User: The target is dihydroneopterin aldolase/epimerase domain-containing protein, from Alphaproteobacteria.

Target sequence: MKSTIELCNLELDLDVGTYANGDVVPDRHVLDLTLSIDPSLVLIAEDEMERVFDYDPLIERITALAEERHYETQERFLTLILDVCADYAEIKQIALFLRKGPVSNSSGTLGIRLALNEDDLARHRARSYK

Starting minibinder: SAEDLLAKIYLNQDDPEKFIALAREFYEEYAPKDAKAAEFLRFIIEFFFRRAEIFGIEVSAEQRKELEDLLKKLQ

Here is the predicted structure of the unmutated complex.
Amino acid sequence: MKSTIELCNLELDLDVGTYANGDVVPDRHVLDLTLSIDPSLVLIAEDEMERVFDYDPLIERITALAEERHYETQERFLTLILDVCADYAEIKQIALFLRKGPVSNSSGTLGIRLALNEDDLARHRARSYK
Amino acid sequence: SAEDLLAKIYLNQDDPEKFIALAREFYEEYAPKDAKAAEFLRFIIEFFFRRAEIFGIEVSAEQRKELEDLLKKLQ
């Protein structure tokens, strides 16, 4: 049995990249976040908030992280989002899709997709050791 | 390697018997002579207890004592 929390189309006030005059500068940054969780956090016996994953603090931390400073790359910000997600014991697997637009000729979107299975996330958590 | 063993520890958090065995292996191999390894192992044991509470993983009194004794050694 599989269960996920899906945060779709989260718009972020993200200051990323350095642009020359005449460049198309993205004005929209959007995040999709898919978090694999244990089905016991979905199939709950009682209607109680304590029985489910409280994702509000996670969203607040991501939003704050986006607004905190300038980033040169979407990759660096995505890495920090992953670090935040790794703090939550409830999360077994993570998929991230961060994208910006418009790009090139004032249209289109450009994004980075990253997916970590359980082994990948365990290795990421272990890398905090030196 | 230390990272490989730590990854195994994270992967076995749902099985207290396996988790404890791996945590002891990491302690014996790395923690007594490396303060950073000891600090990280303490974090992982605390992460295990939070996870066990969240998912209702049953940790026996003996298993809890084993981990608490290990935490004392890590101070």

All structures and outcomes here are computed predictions about the interface, not measurements.

What happens in the first trial, which changes the binder's alanine 7 to glutamine and lysine 36 to tryptophan?

Reply: Predicted affinity is lower. Neither design is reliably placed on the target, so contacts cannot explain why. The starting design remains the template, the best so far.

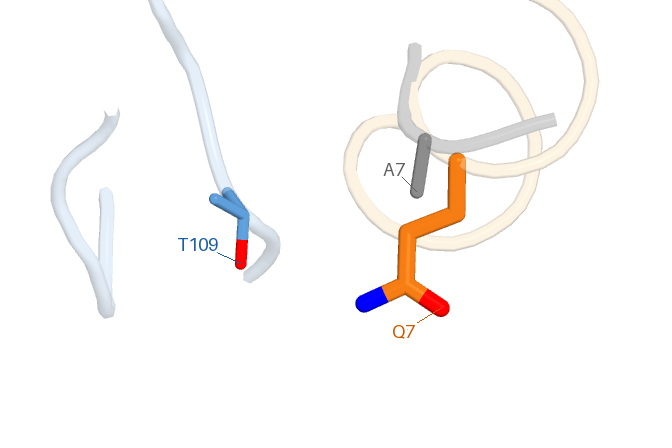
Alanine 7 to glutamine with target Thr109, the old binder overlaid on the new pose, showing the old side chain in gray, the new in orange and the target in blue. Each close-up shows one of several predicted models, with close polar atoms joined by dashes; the description keeps to bonds found in a majority of the models.

User: What about glutamate 3 to lysine, tyrosine 10 to histidine and aspartate 34 to asparagine?

Reply: The modelled interaction gets weaker. The binder's placement is still uncertain, leaving the cause open.

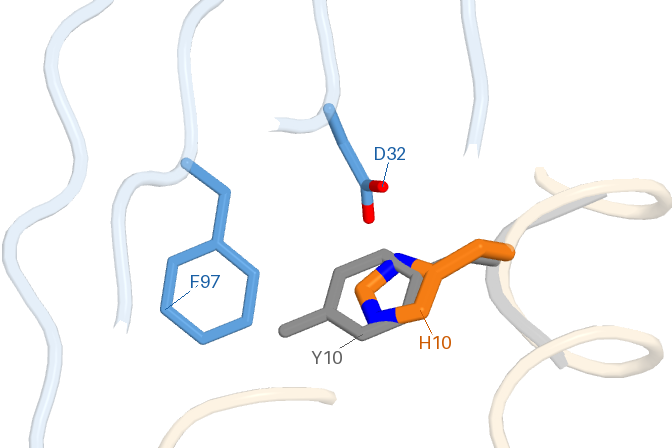
Tyrosine 10 to histidine with target Asp32 and Phe97, the old binder overlaid on the new pose.

User: And phenylalanine 40 to leucine with phenylalanine 47 to tryptophan?

Reply: Predicted affinity is about the same, and the template stays. Both helix 3 positions remain hydrophobic, and no dependable binding arrangement emerges.

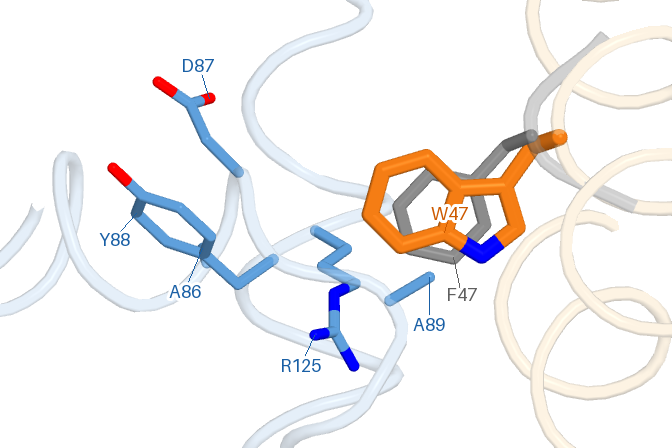
Phenylalanine 47 to tryptophan with target Tyr88, Ala89 and Arg125.

User: How do leucine 6 to tyrosine and alanine 7 to valine fare?

Reply: They lower predicted affinity. Both add bulk to helix 1, but there are no trustworthy contacts to interpret.

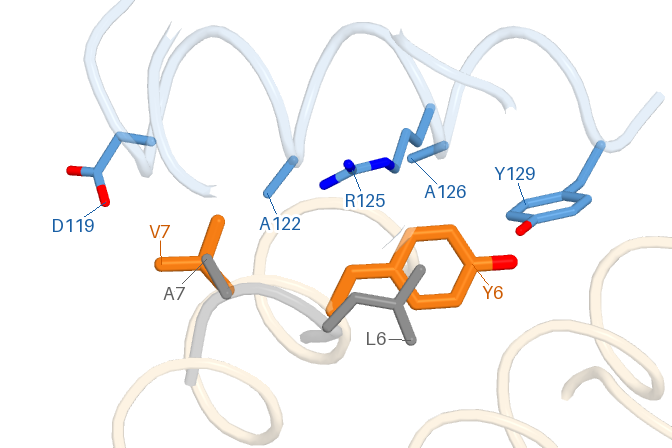
Leucine 6 to tyrosine and alanine 7 to valine with target Ala122, Ala126 and Tyr129, overlaid in the new pose.

User: What about leucine 11 to alanine, lysine 36 to arginine and phenylalanine 55 to leucine?

Reply: This trial weakens the modelled interaction. Where the binder sits remains unresolved, as does the reason for the loss.

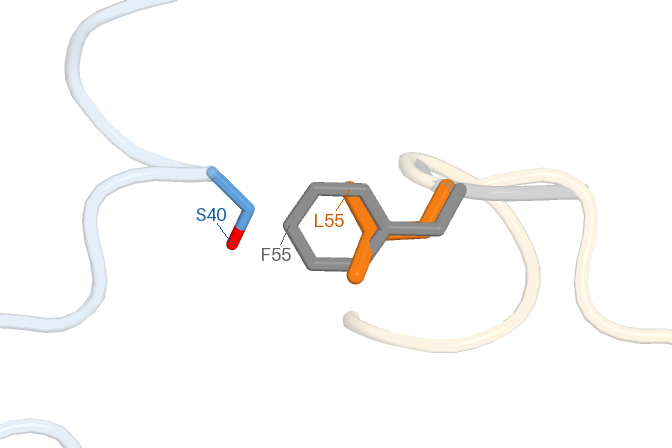
Phenylalanine 55 to leucine with target Ser40, overlaid in the new pose.

User: And alanine 7 to valine with phenylalanine 55 to valine?

Reply: Predicted affinity is much higher, and this becomes the template. The previously unplaced binder now has a well-defined position. Its Val7, in helix 1, rests against target Ala122 and Arg123. Its Val55, in helix 3, meets target Asp38 and makes a backbone hydrogen bond to target Ser40.

Compact, branched side chains may fit these surfaces well. Neither change earns the credit alone, though, and Val7 brought no gain when paired with Tyr6.

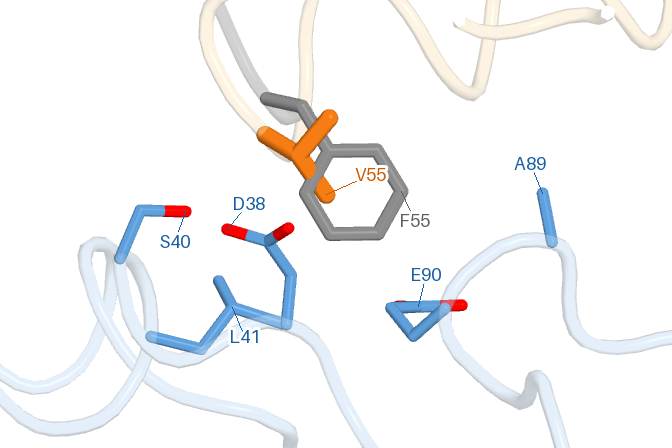
Phenylalanine 55 to valine with target Asp38, Ser40 and Glu90.

User: What follows from valine 7 to alanine and lysine 36 to glutamate?

Reply: The modelled interaction gets much weaker, and the placement becomes uncertain again. Binder Lys36 only grazes target Tyr129 in the template, whereas Val7 sits against target Ala122 and Arg123. Losing valine's two methyl groups is therefore the likelier cause.

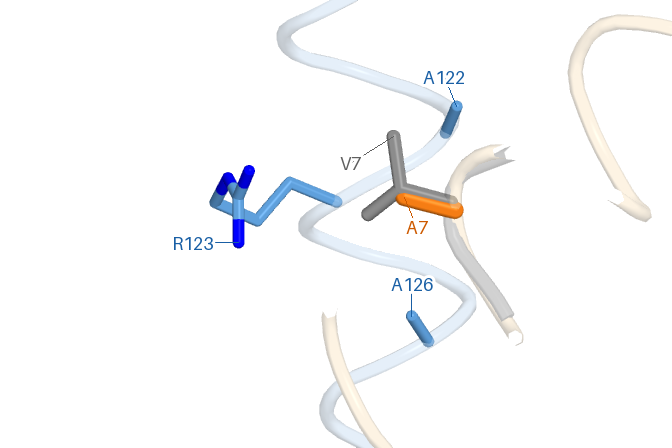
Valine 7 to alanine with target Ala122, Arg123 and Ala126, overlaid in the template's pose.

User: How about alanine 2 to isoleucine and phenylalanine 47 to tyrosine?

Reply: Predicted affinity is far lower, with no reliable placement. In the template, binder Ala2 brushes target Tyr129, and Phe47 lies against target Ala89 and Arg125. Tyrosine's hydroxyl may be hard to accommodate there, although the larger Ile2 could also contribute.

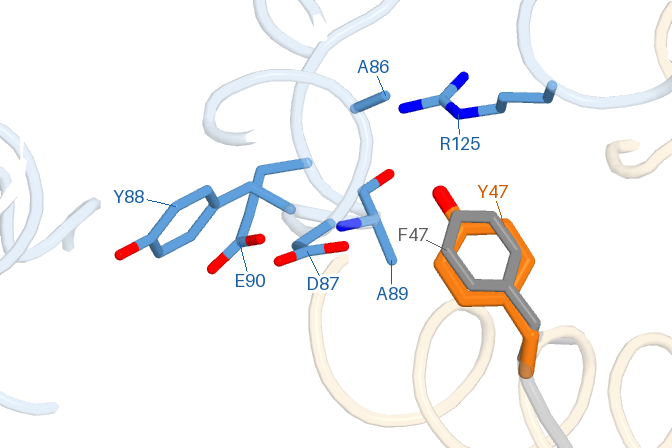
Phenylalanine 47 to tyrosine with target Tyr88, Ala89 and Arg125, overlaid in the template's pose.

User: And alanine 37 to valine with phenylalanine 47 to glutamate?

Reply: The modelled interaction is weaker. Binder position 37 touches target Tyr129 either way, while Glu47 keeps the contact with target Ala89 but loses Arg125, despite their opposite charges. This suggests that a broad ring serves better than a charge here. Elsewhere, binder Asp34 loses its hydrogen bond to target Tyr129, and binder Phe40 parts from target Ser128.

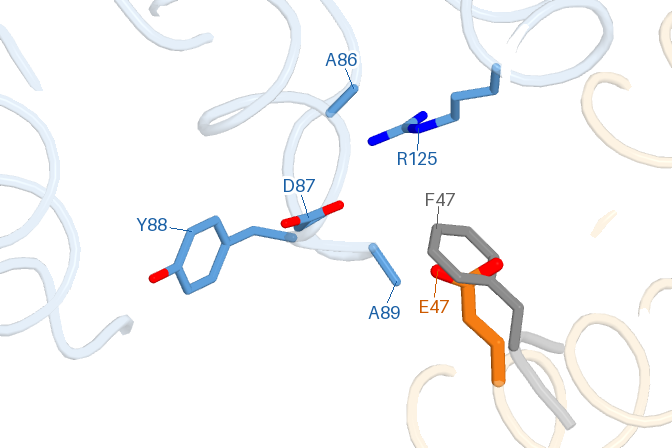
Phenylalanine 47 to glutamate with target Ala89 and Arg125.

User: What do phenylalanine 47 to tyrosine and arginine 51 to glutamine do?

Reply: They sharply lower predicted affinity and leave the binding arrangement in doubt. The template's Arg51, in helix 3, contacts target Ala89 and Lys92 and hydrogen bonds to the Ala89 backbone. Glutamine removes a positive charge near that lysine but has less reach. Tyr47 has now appeared in two large losses, so either change could be responsible.

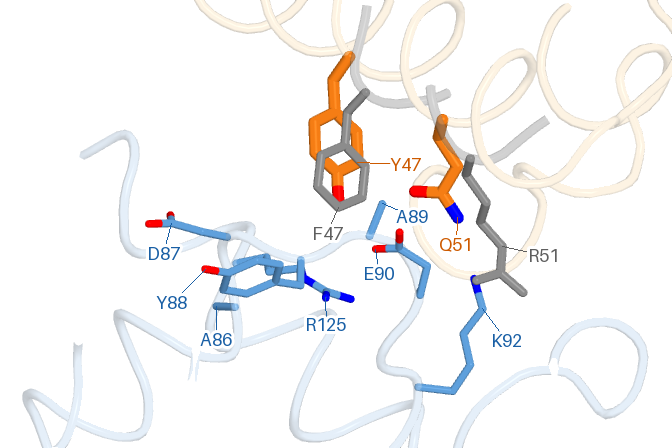
Phenylalanine 47 to tyrosine and arginine 51 to glutamine with target Ala89, Lys92 and Arg125.

User: What about leucine 11 to glutamine and aspartate 34 to arginine?

Reply: The modelled interaction becomes far weaker, and the binder has no settled position. The template's Leu11 nestles against target Glu118, Asp119 and Ala122, while its loop residue Asp34 hydrogen bonds to target Tyr129. Making the first polar and reversing the second's charge may disturb both attachments.

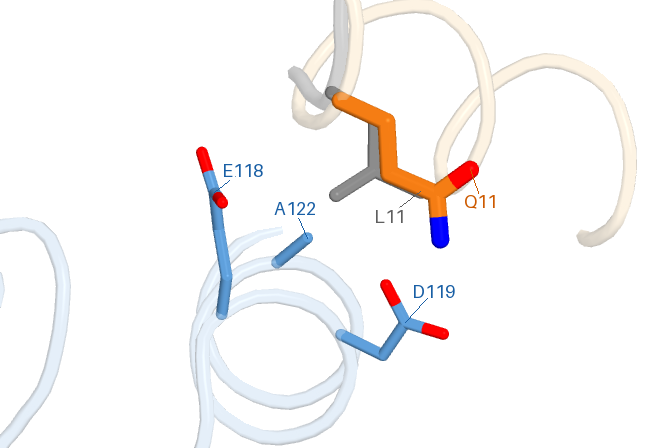
Leucine 11 to glutamine with target Glu118, Asp119 and Ala122, overlaid in the template's pose.

User: And lysine 36 to glutamate, phenylalanine 43 to histidine and glutamine 63 to glutamate?

Reply: Predicted affinity is higher, so all three enter the template. Binder Glu36 grazes target Tyr129, as lysine did, and now Lys130 too. Positions 43, in helix 3, and 63, in helix 4, make no consistent target contact before or after. Negative charge near target Lys130 might help, but the contacts explain little. Glu36 being tolerated here also points to losing Val7 as the cause of the earlier drop.

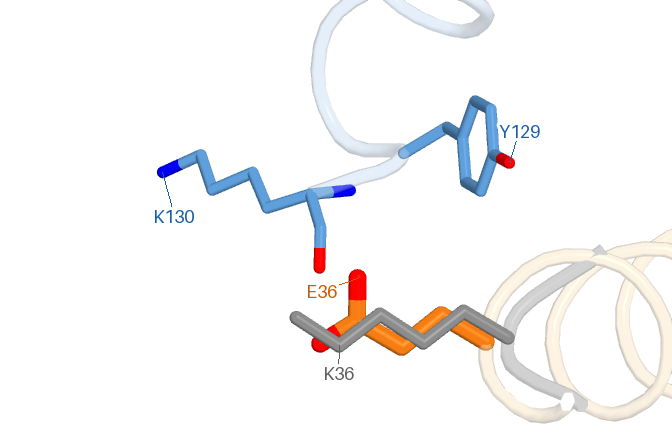
Lysine 36 to glutamate with target Tyr129 and Lys130.

User: How do aspartate 4 to arginine and phenylalanine 47 to leucine fare?

Reply: Predicted affinity is much lower, and the placement is no longer dependable. The template's Asp4 forms a salt bridge with target Arg123, which arginine would be expected to repel. Leucine may also cover less of target Tyr88, Ala89 and Arg125 than phenylalanine does. The trial cannot separate these effects.

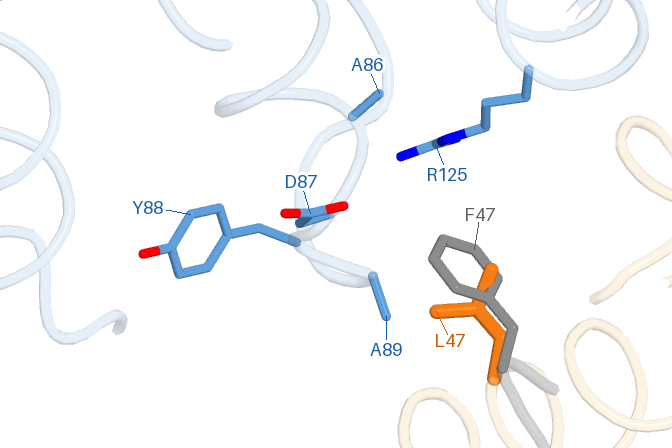
Phenylalanine 47 to leucine with target Tyr88, Ala89 and Arg125.

User: What about arginine 42 to serine and isoleucine 54 to leucine?

Reply: The modelled interaction gets stronger, and both helix 3 changes join the template. Binder position 42 has no lasting target contact in either form. Ile54 touches target Leu41 and Glu90, whereas Leu54 keeps only Glu90, which binder Val55 now also reaches. Leucine's different branching may let this end of the helix settle better, but a contribution from Ser42 cannot be excluded.

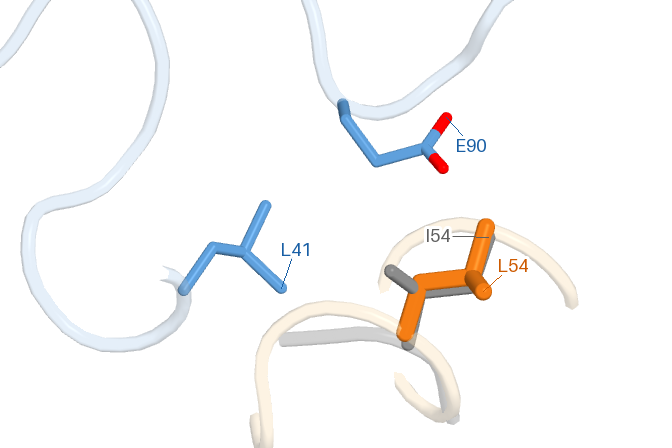
Isoleucine 54 to leucine with target Leu41 and Glu90.

User: And valine 7 to threonine with arginine 51 to tyrosine?

Reply: Predicted affinity is far lower, with the binder's position unresolved. Threonine puts a hydroxyl where valine offers a methyl group to target Ala122 and Arg123. In this template, Arg51 forms a salt bridge with target Asp38 alongside its hydrogen bond to the Ala89 backbone, and neutral tyrosine cannot replace that charge pairing. Either loss could matter.

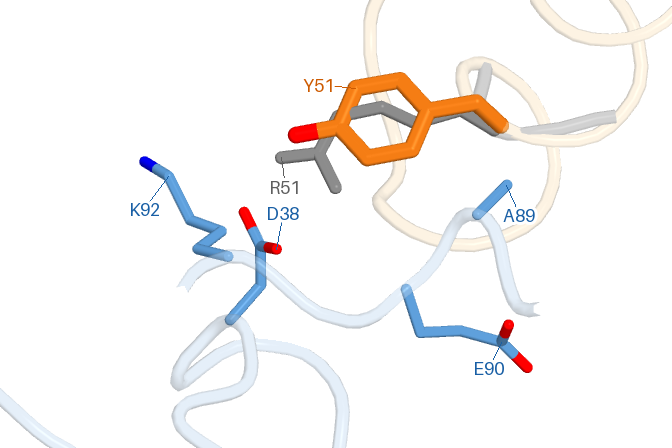
Arginine 51 to tyrosine with target Asp38, Ala89 and Lys92, overlaid in the template's pose.

User: What do phenylalanine 40 to tyrosine and arginine 51 to glutamine do?

Reply: Together they make the modelled interaction much weaker. Binder Tyr40 keeps the ring's contacts with target Ser128 and Tyr129 and adds hydrogen bonds to Ser128 and the Arg125 backbone. Binder Gln51 still touches target Ala89 but loses the hydrogen bond to it and the salt bridge with Asp38. Binder Val55 also loses target Glu90. These losses seem to outweigh the new bonds, though Tyr40 is untested alone.

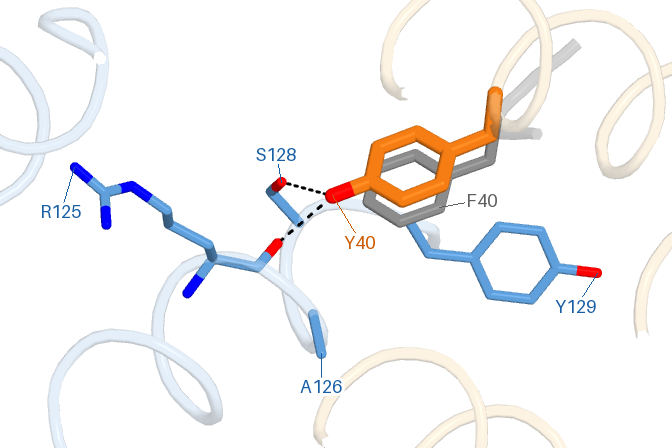
Phenylalanine 40 to tyrosine with target Arg125, Ser128 and Tyr129.

User: Which design is best overall, and what does this target want?

Reply: The best is the template carrying Val7, Glu36, Ser42, His43, Leu54, Val55 and Glu63, with a confidently modelled interface and far higher predicted affinity than the start.

Its sequence: SAEDLLVKIYLNQDDPEKFIALAREFYEEYAPKDAEAAEFLSHIIEFFFRRAELVGIEVSAEERKELEDLLKKLQ

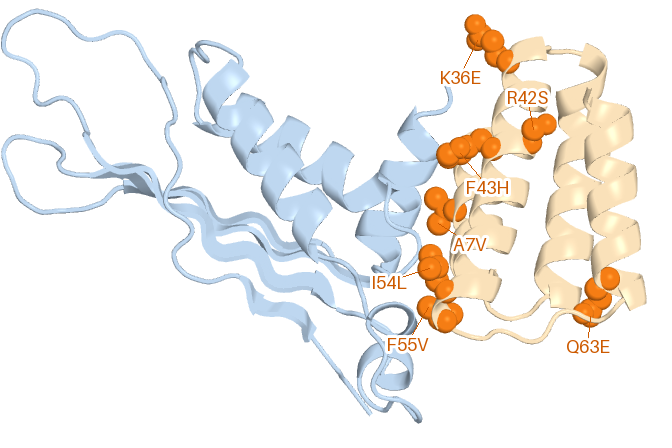
The final complex, with the target pale blue, the binder pale orange and side chains that differ from the start as orange spheres.

The predictions favor nonpolar and aromatic side chains on helix 1, with binder Leu6, Val7, Tyr10 and Leu11 lining the target stretch from Glu118 to Tyr129. Acidic residues complement them: binder Glu3 pairs with target Arg123 and Arg127, and binder Asp4 with Arg123. Around target Tyr129, the binder supplies a hydrogen bond from Asp34, a small Ala37 and an aromatic Phe40.

Further along helix 3, they favor phenylalanine at 47 against target Tyr88, Ala89 and Arg125, arginine at 51 reaching target Asp38 and the Ala89 backbone, and aliphatic residues at 54 and 55 beside target Glu90.

Because the changes always come in groups, single-position lessons remain inferences. The predictions argue against shrinking binder Val7, making positions 7 or 11 polar, putting positive charge at 4 or 34, or replacing Phe47 or Arg51.